# Editing a nanobody against a Bacteroidota HMA domain

A tryptophan, flanked by a histidine and a glutamate on one strand, marked the binding site on the target, an HMA domain-containing protein from Bacteroidota. All structures, and every gain, loss or lack of change described here, were computed rather than measured.

Target sequence: MMLLKFKTNIKCTGCIATITPELNGLKEVKHWEVDLASTDKVLTVEGENIQSSQVKDALKSVGYQAEEI

Starting nanobody: QVQLVESGGGLVQAGGSLRLSCAASGRVDSLYSMGWFRQAQGKEREFVATITRLSGLTYYTNSVKGRFTISRDDATNTVYLQMNSLKPEDTAIYYCAAVEGKGGYRMLLEGEVDYWGQGTQVTVSS

Backbone model:
């Protein structure tokens, strides 16, 4: 199991609803969460063999940006 | 499946404290979050607090902020609700709740809960 963290522009619960099908569809991802209380809106992703590009591309496909930290 | 077993309820005077525990067993690695709801007599069951799996993010209903603290012990798959400065209005049956999934939802709506405990009574006397 590996953890990746991203700064994002995910700002609200409606935004979480939009990204949910994209992230849940990634086979490599086991769990994920967004800390909406944080300044950077940090997305944490747990799974195996996850590439940062997979997560970034999934978010971009529905209009969101992520930068690995 | 997942089983949830609550403990720690009881009778306490206003201003007092109680700690509720909820032990999860079964396929617990599928759980995204665990938390607590409560139901006062004659009322609908309402969200109290939740804690998420990865970063332990916590969320509370406004009426308990600053008084209740949710925490978890991953080694025992147990979630705790420390209830301080209790008021008569906190009197209710408290239910442990758990949600399965990769991510997406916080446990804020009763309809999104996948597993419920049996409930434990908390009674706060004035």

Numbering ran sequentially along each chain, without an antibody numbering scheme. In the starting model, the nanobody's CDR2 lay against the target strand bearing H31, W32 and E33. From CDR3, K102 hydrogen-bonded to the backbone of target N24, L26, V29 and W32, while CDR1 residue D29 formed a salt bridge with target K30. Each trial edited the nanobody and was compared with the parent sequence, the best design up to that point.

Trial 1. L54G with G103A was expected to be a much weaker binder. In CDR2, L54 had packed against target H31, W32, E33, T44 and E46, whereas G103 in CDR3 only grazed the target. The variant could not be placed reliably. Removing the leucine's nonpolar bulk was a plausible cause, though the alanine may have contributed.

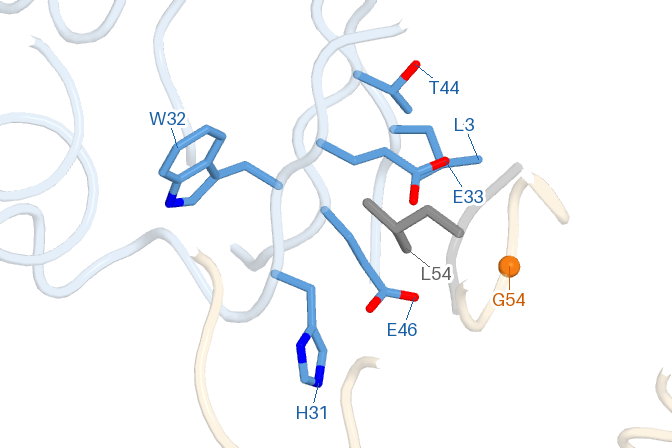
L54G, overlaid on the parent pose near target H31, W32, E33, T44 and E46, with the old side chain gray, the new one orange and target residues blue. Each close-up shows one of several predicted models, with close polar atoms joined by dashes; some don't hold up in repeat predictions, and the text doesn't count them.

Trial 2. The edits L57F and G101R gave a weaker predicted binder. The CDR2 leucine had rested on target E33 and D35, but phenylalanine kept only D35. In CDR3, arginine lost the glycine's backbone hydrogen bond to target H31. Nanobody L54 also lost its hold on target E33, suggesting that the larger side chains shifted the loops.

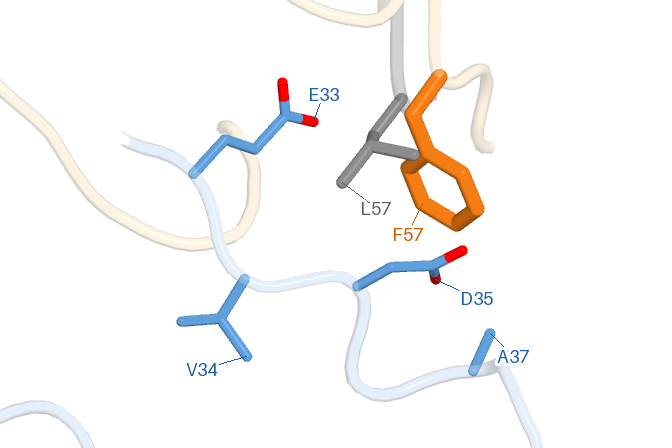
L57F beside target E33, V34 and D35.

Trial 3. With S55T and G56D, the nanobody was expected to be a stronger binder, and it became the parent sequence. Threonine kept the serine's hydrogen bonds to target E33 and added packing on T44, plausibly through its extra methyl group. Position 56 barely met the target before or after. Nearby, nanobody R53 gained a backbone bond to target E33 and lost its hydrogen bond to H31.

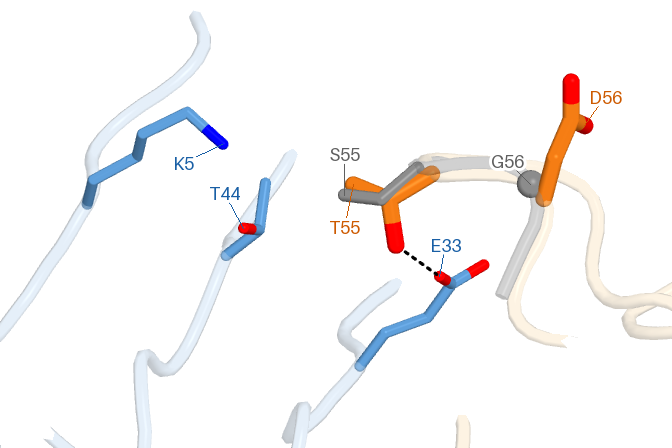
S55T and G56D near target K5, E33 and T44.

Trial 4. R53S and G101R made a far weaker predicted binder. R53 in CDR2 had packed on target H31 and bonded through its backbone to E33, but the short serine only brushed H31. Nanobody positions 101 and 29 also lost their backbone bonds to that histidine, so its reduced coverage may have explained the decline.

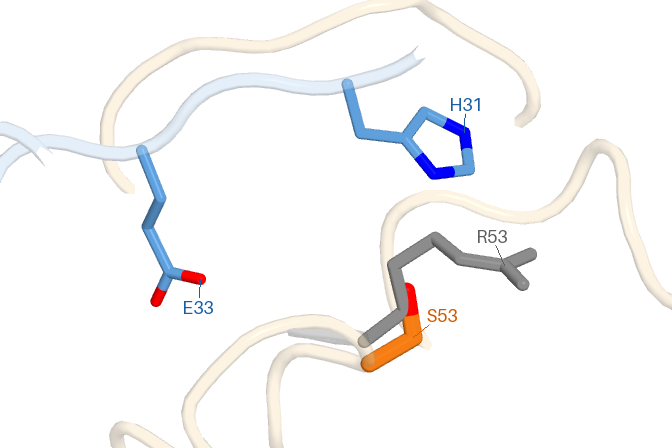
R53S near target H31 and E33.

Trial 5. A much weaker binder was expected from L57K with G103I. L57 had packed on target D35, and the backbone of G103 had bonded to target N24. No dependable pose emerged. Lysine might have seemed suited to the acidic strand, but any benefit could have been masked by a branched isoleucine crowding CDR3.

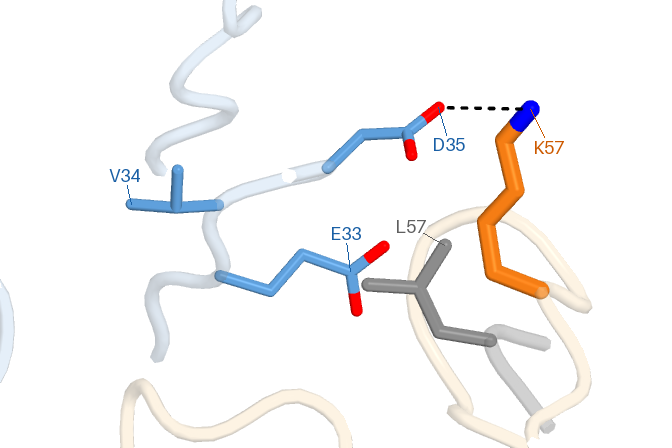
L57K near target E33, V34 and D35.

Trial 6. The CDR3 edits G104H and Y105R yielded a weaker predicted binder. Histidine added packing on target I16 and W32, but arginine abandoned the tyrosine's contacts with T13 and I16. Backbone bonds from nanobody D29, R53 and L54 to the target strand also disappeared, which may have outweighed the new packing.

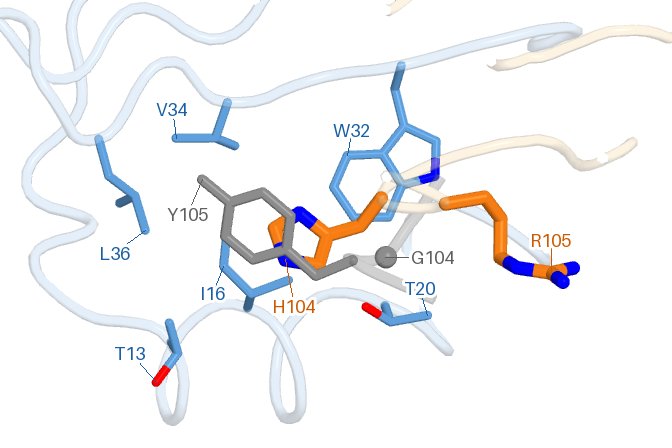
G104H and Y105R near target T13, I16, T20 and W32.

Trial 7. Y32L plus G101Q was expected to be a considerably weaker binder. In CDR1, leucine packed on target H31 and E33, where tyrosine had made little contact. Glutamine, like arginine earlier, lost the backbone bond from position 101 to target H31, and nanobody K102 lost its bond to target L26. This suggested that a long side chain fitted poorly at 101.

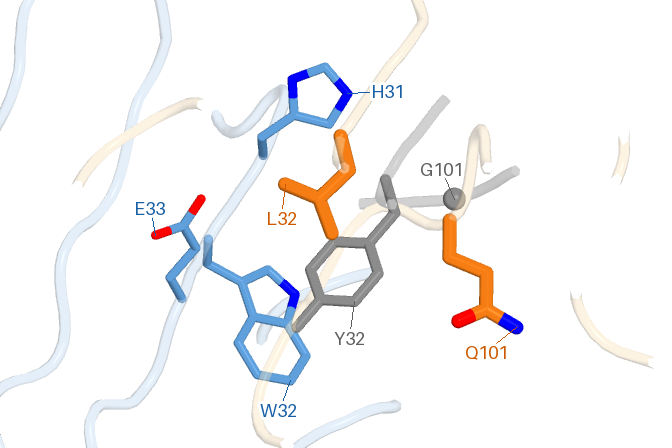
Y32L and G101Q near target H31, W32 and E33.

Trial 8. Y32K with L109E produced a stronger predicted binder and was carried forward as the parent sequence. The lysine only skimmed target H31 and E33, and CDR3 position 109 made no lasting contact in either form. Nanobody R53 regained its hydrogen bond to target H31, while G103 lost its bond to N24. A positive charge near the target's glutamate may have helped, but the contacts did not clearly explain the gain.

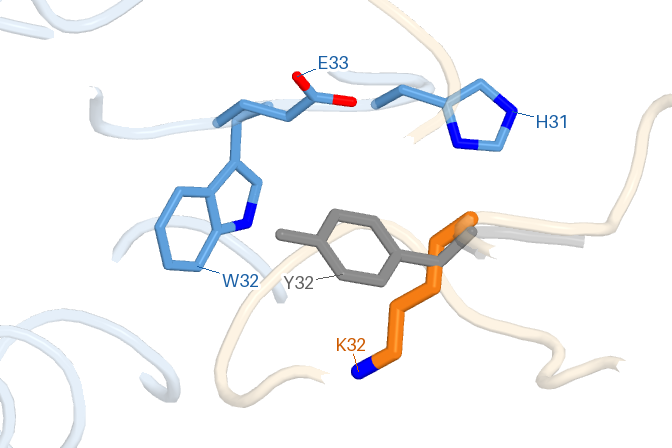
Y32K near target H31, W32 and E33.

Trial 9. The variant with L54Y and L57F was expected to be a far weaker binder. Both CDR2 leucines had lain against the target's strands, and with aromatic replacements no reliable pose was found. The rigid rings may have been too bulky, particularly at the closely surrounded position 54.

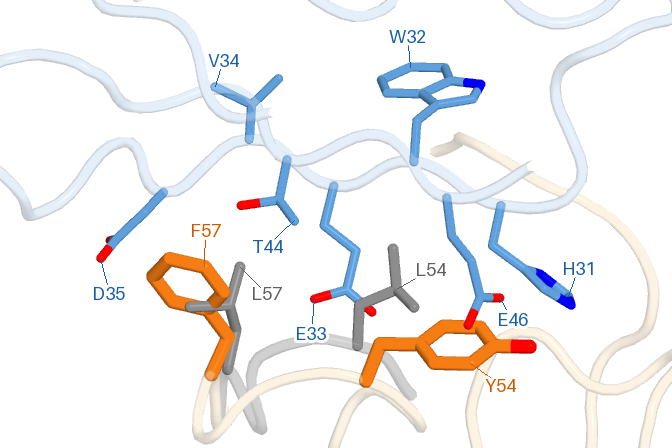
L54Y and L57F, overlaid on the parent pose near target H31, W32, E33, D35 and T44.

Trial 10. L54M with L57M gave a much weaker predicted binder. M54 kept the leucine's contacts and added target V45, while M57 extended from target D35 to E33 and V34. These broader contacts did not account for the result, although flexible methionines may have fitted less snugly than branched leucines.

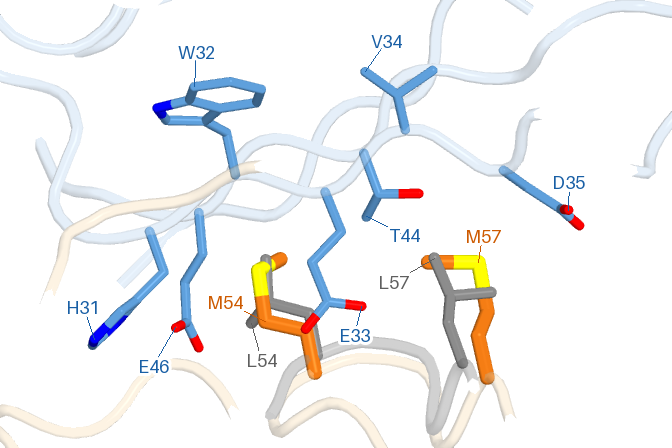
L54M and L57M along target H31 to D35, with T44 and E46.

Trial 11. For L54F and T55P, the expectation was a far weaker binder. The parent residues had both bonded to target E33 and packed on T44, and the variant had no trustworthy pose. Proline lacks threonine's hydroxyl and backbone NH, while phenylalanine enlarges position 54, so either could have disrupted CDR2.

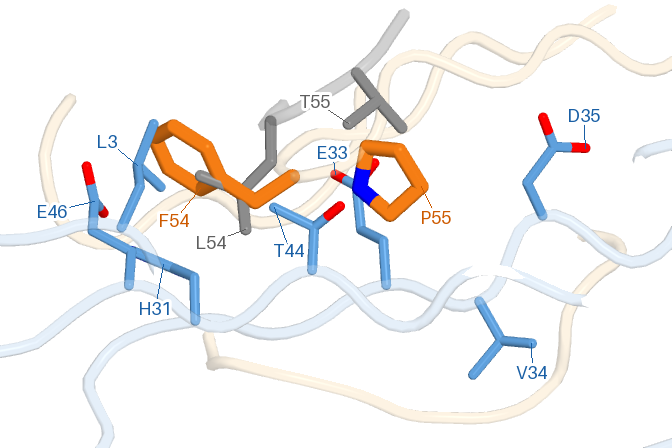
L54F and T55P, overlaid on the parent pose near target H31, E33, T44 and E46.

Trial 12. T52Y and L57N resulted in a weaker predicted binder. In CDR2, tyrosine still packed on target E33 but lost the threonine's hydrogen bond, and asparagine gave up the leucine's packing on D35. New backbone bonds from nanobody G104 to target W32 and V34 apparently did not compensate.

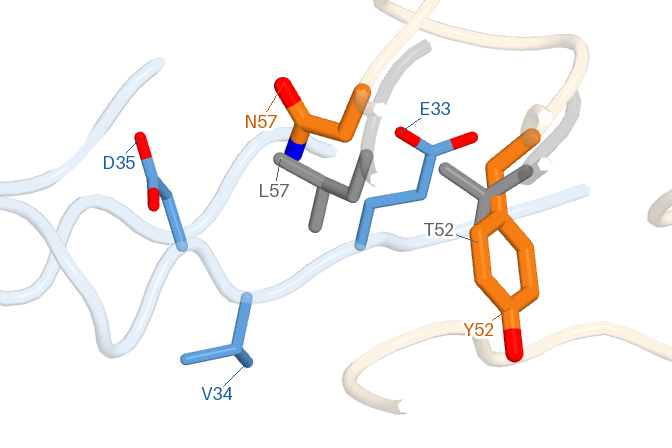
L57N and T52Y near target E33, V34 and D35.

Trial 13. T55N with Y59V was expected to be a much weaker binder. Asparagine kept the bonds to target E33 and added bonds to K5 and T44, but no longer packed on T44. Valine lost the tyrosine's marginal contact with target V34, and nanobody R53 lost its backbone bond to E33. The extra polar contacts may have been a poor trade for close fit.

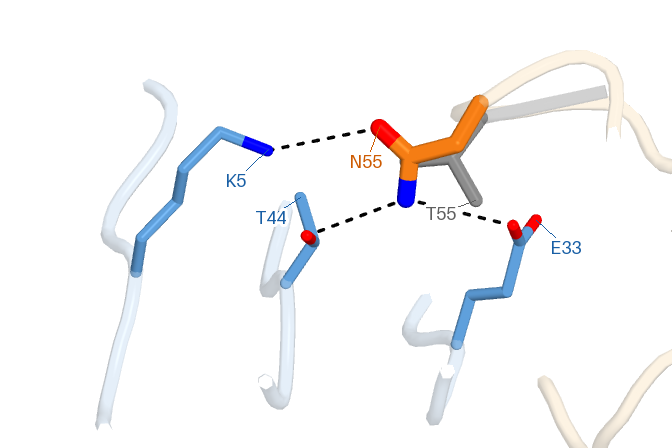
T55N near target K5, E33 and T44.

Trial 14. The CDR1 edits D29N and L31G left a far weaker predicted binder. D29 had bonded through its backbone to target H31, which L31 grazed, but neither replacement held the target. Nanobody R53 and G101 also lost their bonds to that histidine. Glycine may have loosened the loop.

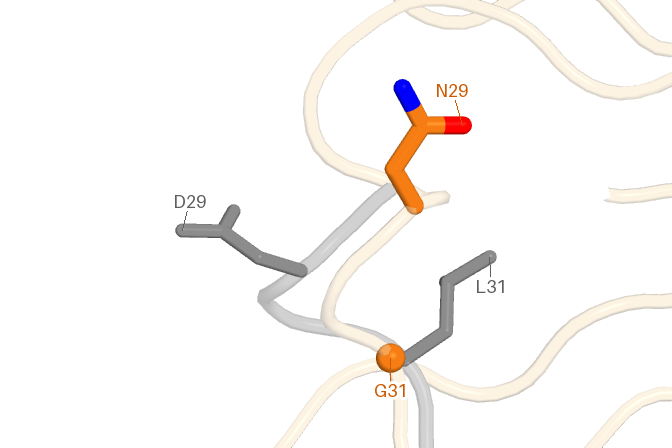
D29N and L31G, with the old binder overlaid on the new pose and no target residue close enough to be drawn.

Trial 15. L31F with Y105F was expected to bind about as well as the parent sequence, which was retained. Nanobody position 31 still barely reached target H31. F105 lost the tyrosine's packing on target T13 and only brushed I16, suggesting that this contact was dispensable.

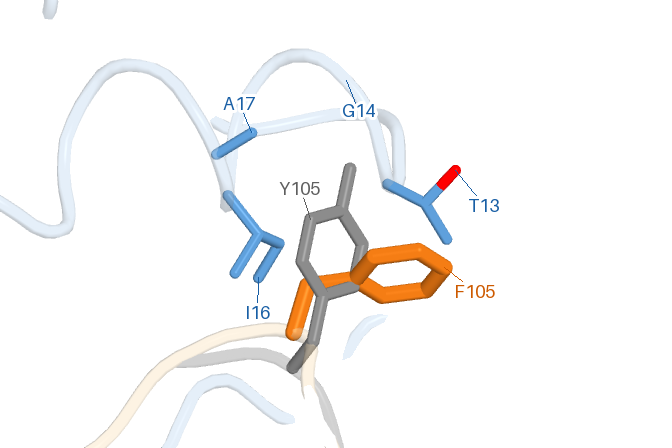
Y105F near target T13, G14, I16 and A17.

Trial 16. D29F and R53L left predicted binding essentially unchanged and were not adopted. F29 kept the backbone bond to target H31, and L53 kept the one to E33 while losing the arginine's H31 contacts. A backbone bond to target H31 from nanobody L31 replaced that from G101. Main-chain placement seemed to matter more here than charge.

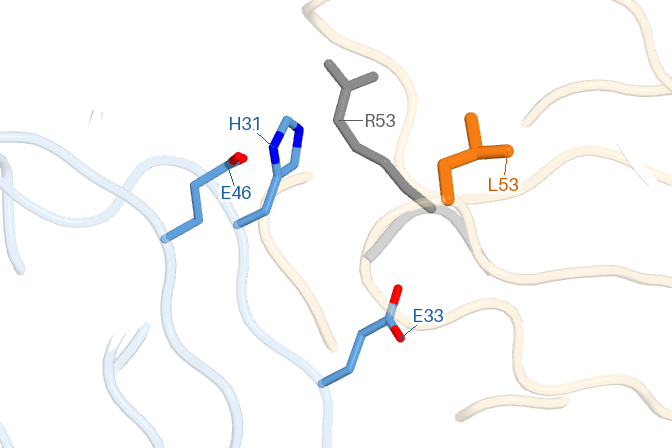
R53L near target H31, E33 and E46.

The best design came from trial 8 and carried Y32K, S55T, G56D and L109E. It was expected to be a much stronger binder than the starting nanobody, with moderate confidence in the modelled interface.

Final nanobody: QVQLVESGGGLVQAGGSLRLSCAASGRVDSLKSMGWFRQAQGKEREFVATITRLTDLTYYTNSVKGRFTISRDDATNTVYLQMNSLKPEDTAIYYCAAVEGKGGYRMLEEGEVDYWGQGTQVTVSS

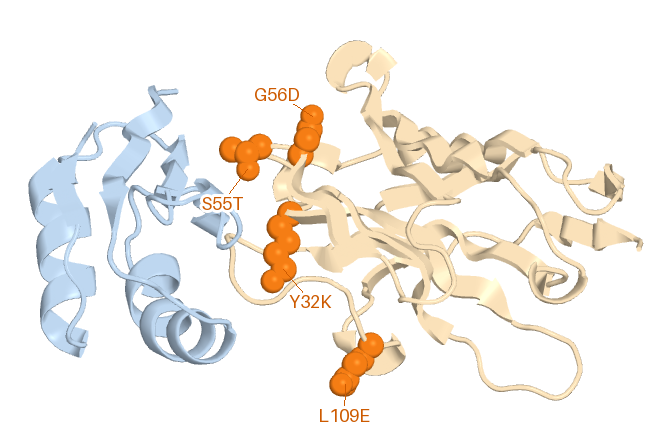
The final complex, with the target pale blue, the nanobody pale orange and side chains differing from the start as orange spheres.

Overall, the predictions favored a nanobody fitted closely to the target's H31–E33 strand, although paired edits left individual contributions uncertain. CDR2 carried much of the interface, with small hydroxyl-bearing threonines at 52 and 55 bonding to target E33, leucine at 54 packing across the strands, and leucine at 57 resting on target D35. In CDR3, the unedited K102 reached backbone groups around target N24–V29, with glycines favored on either side. Lysine at 32, aspartate at 56 and glutamate at 109 accompanied predicted gains despite little direct contact. Nanobody positions 29, 31, 53 and 105 tolerated certain hydrophobic replacements. The predictions argued against replacing either CDR2 leucine, enlarging the CDR3 glycines or giving up backbone bonds to the strand without replacement, and additional contacts alone did not signal a better design.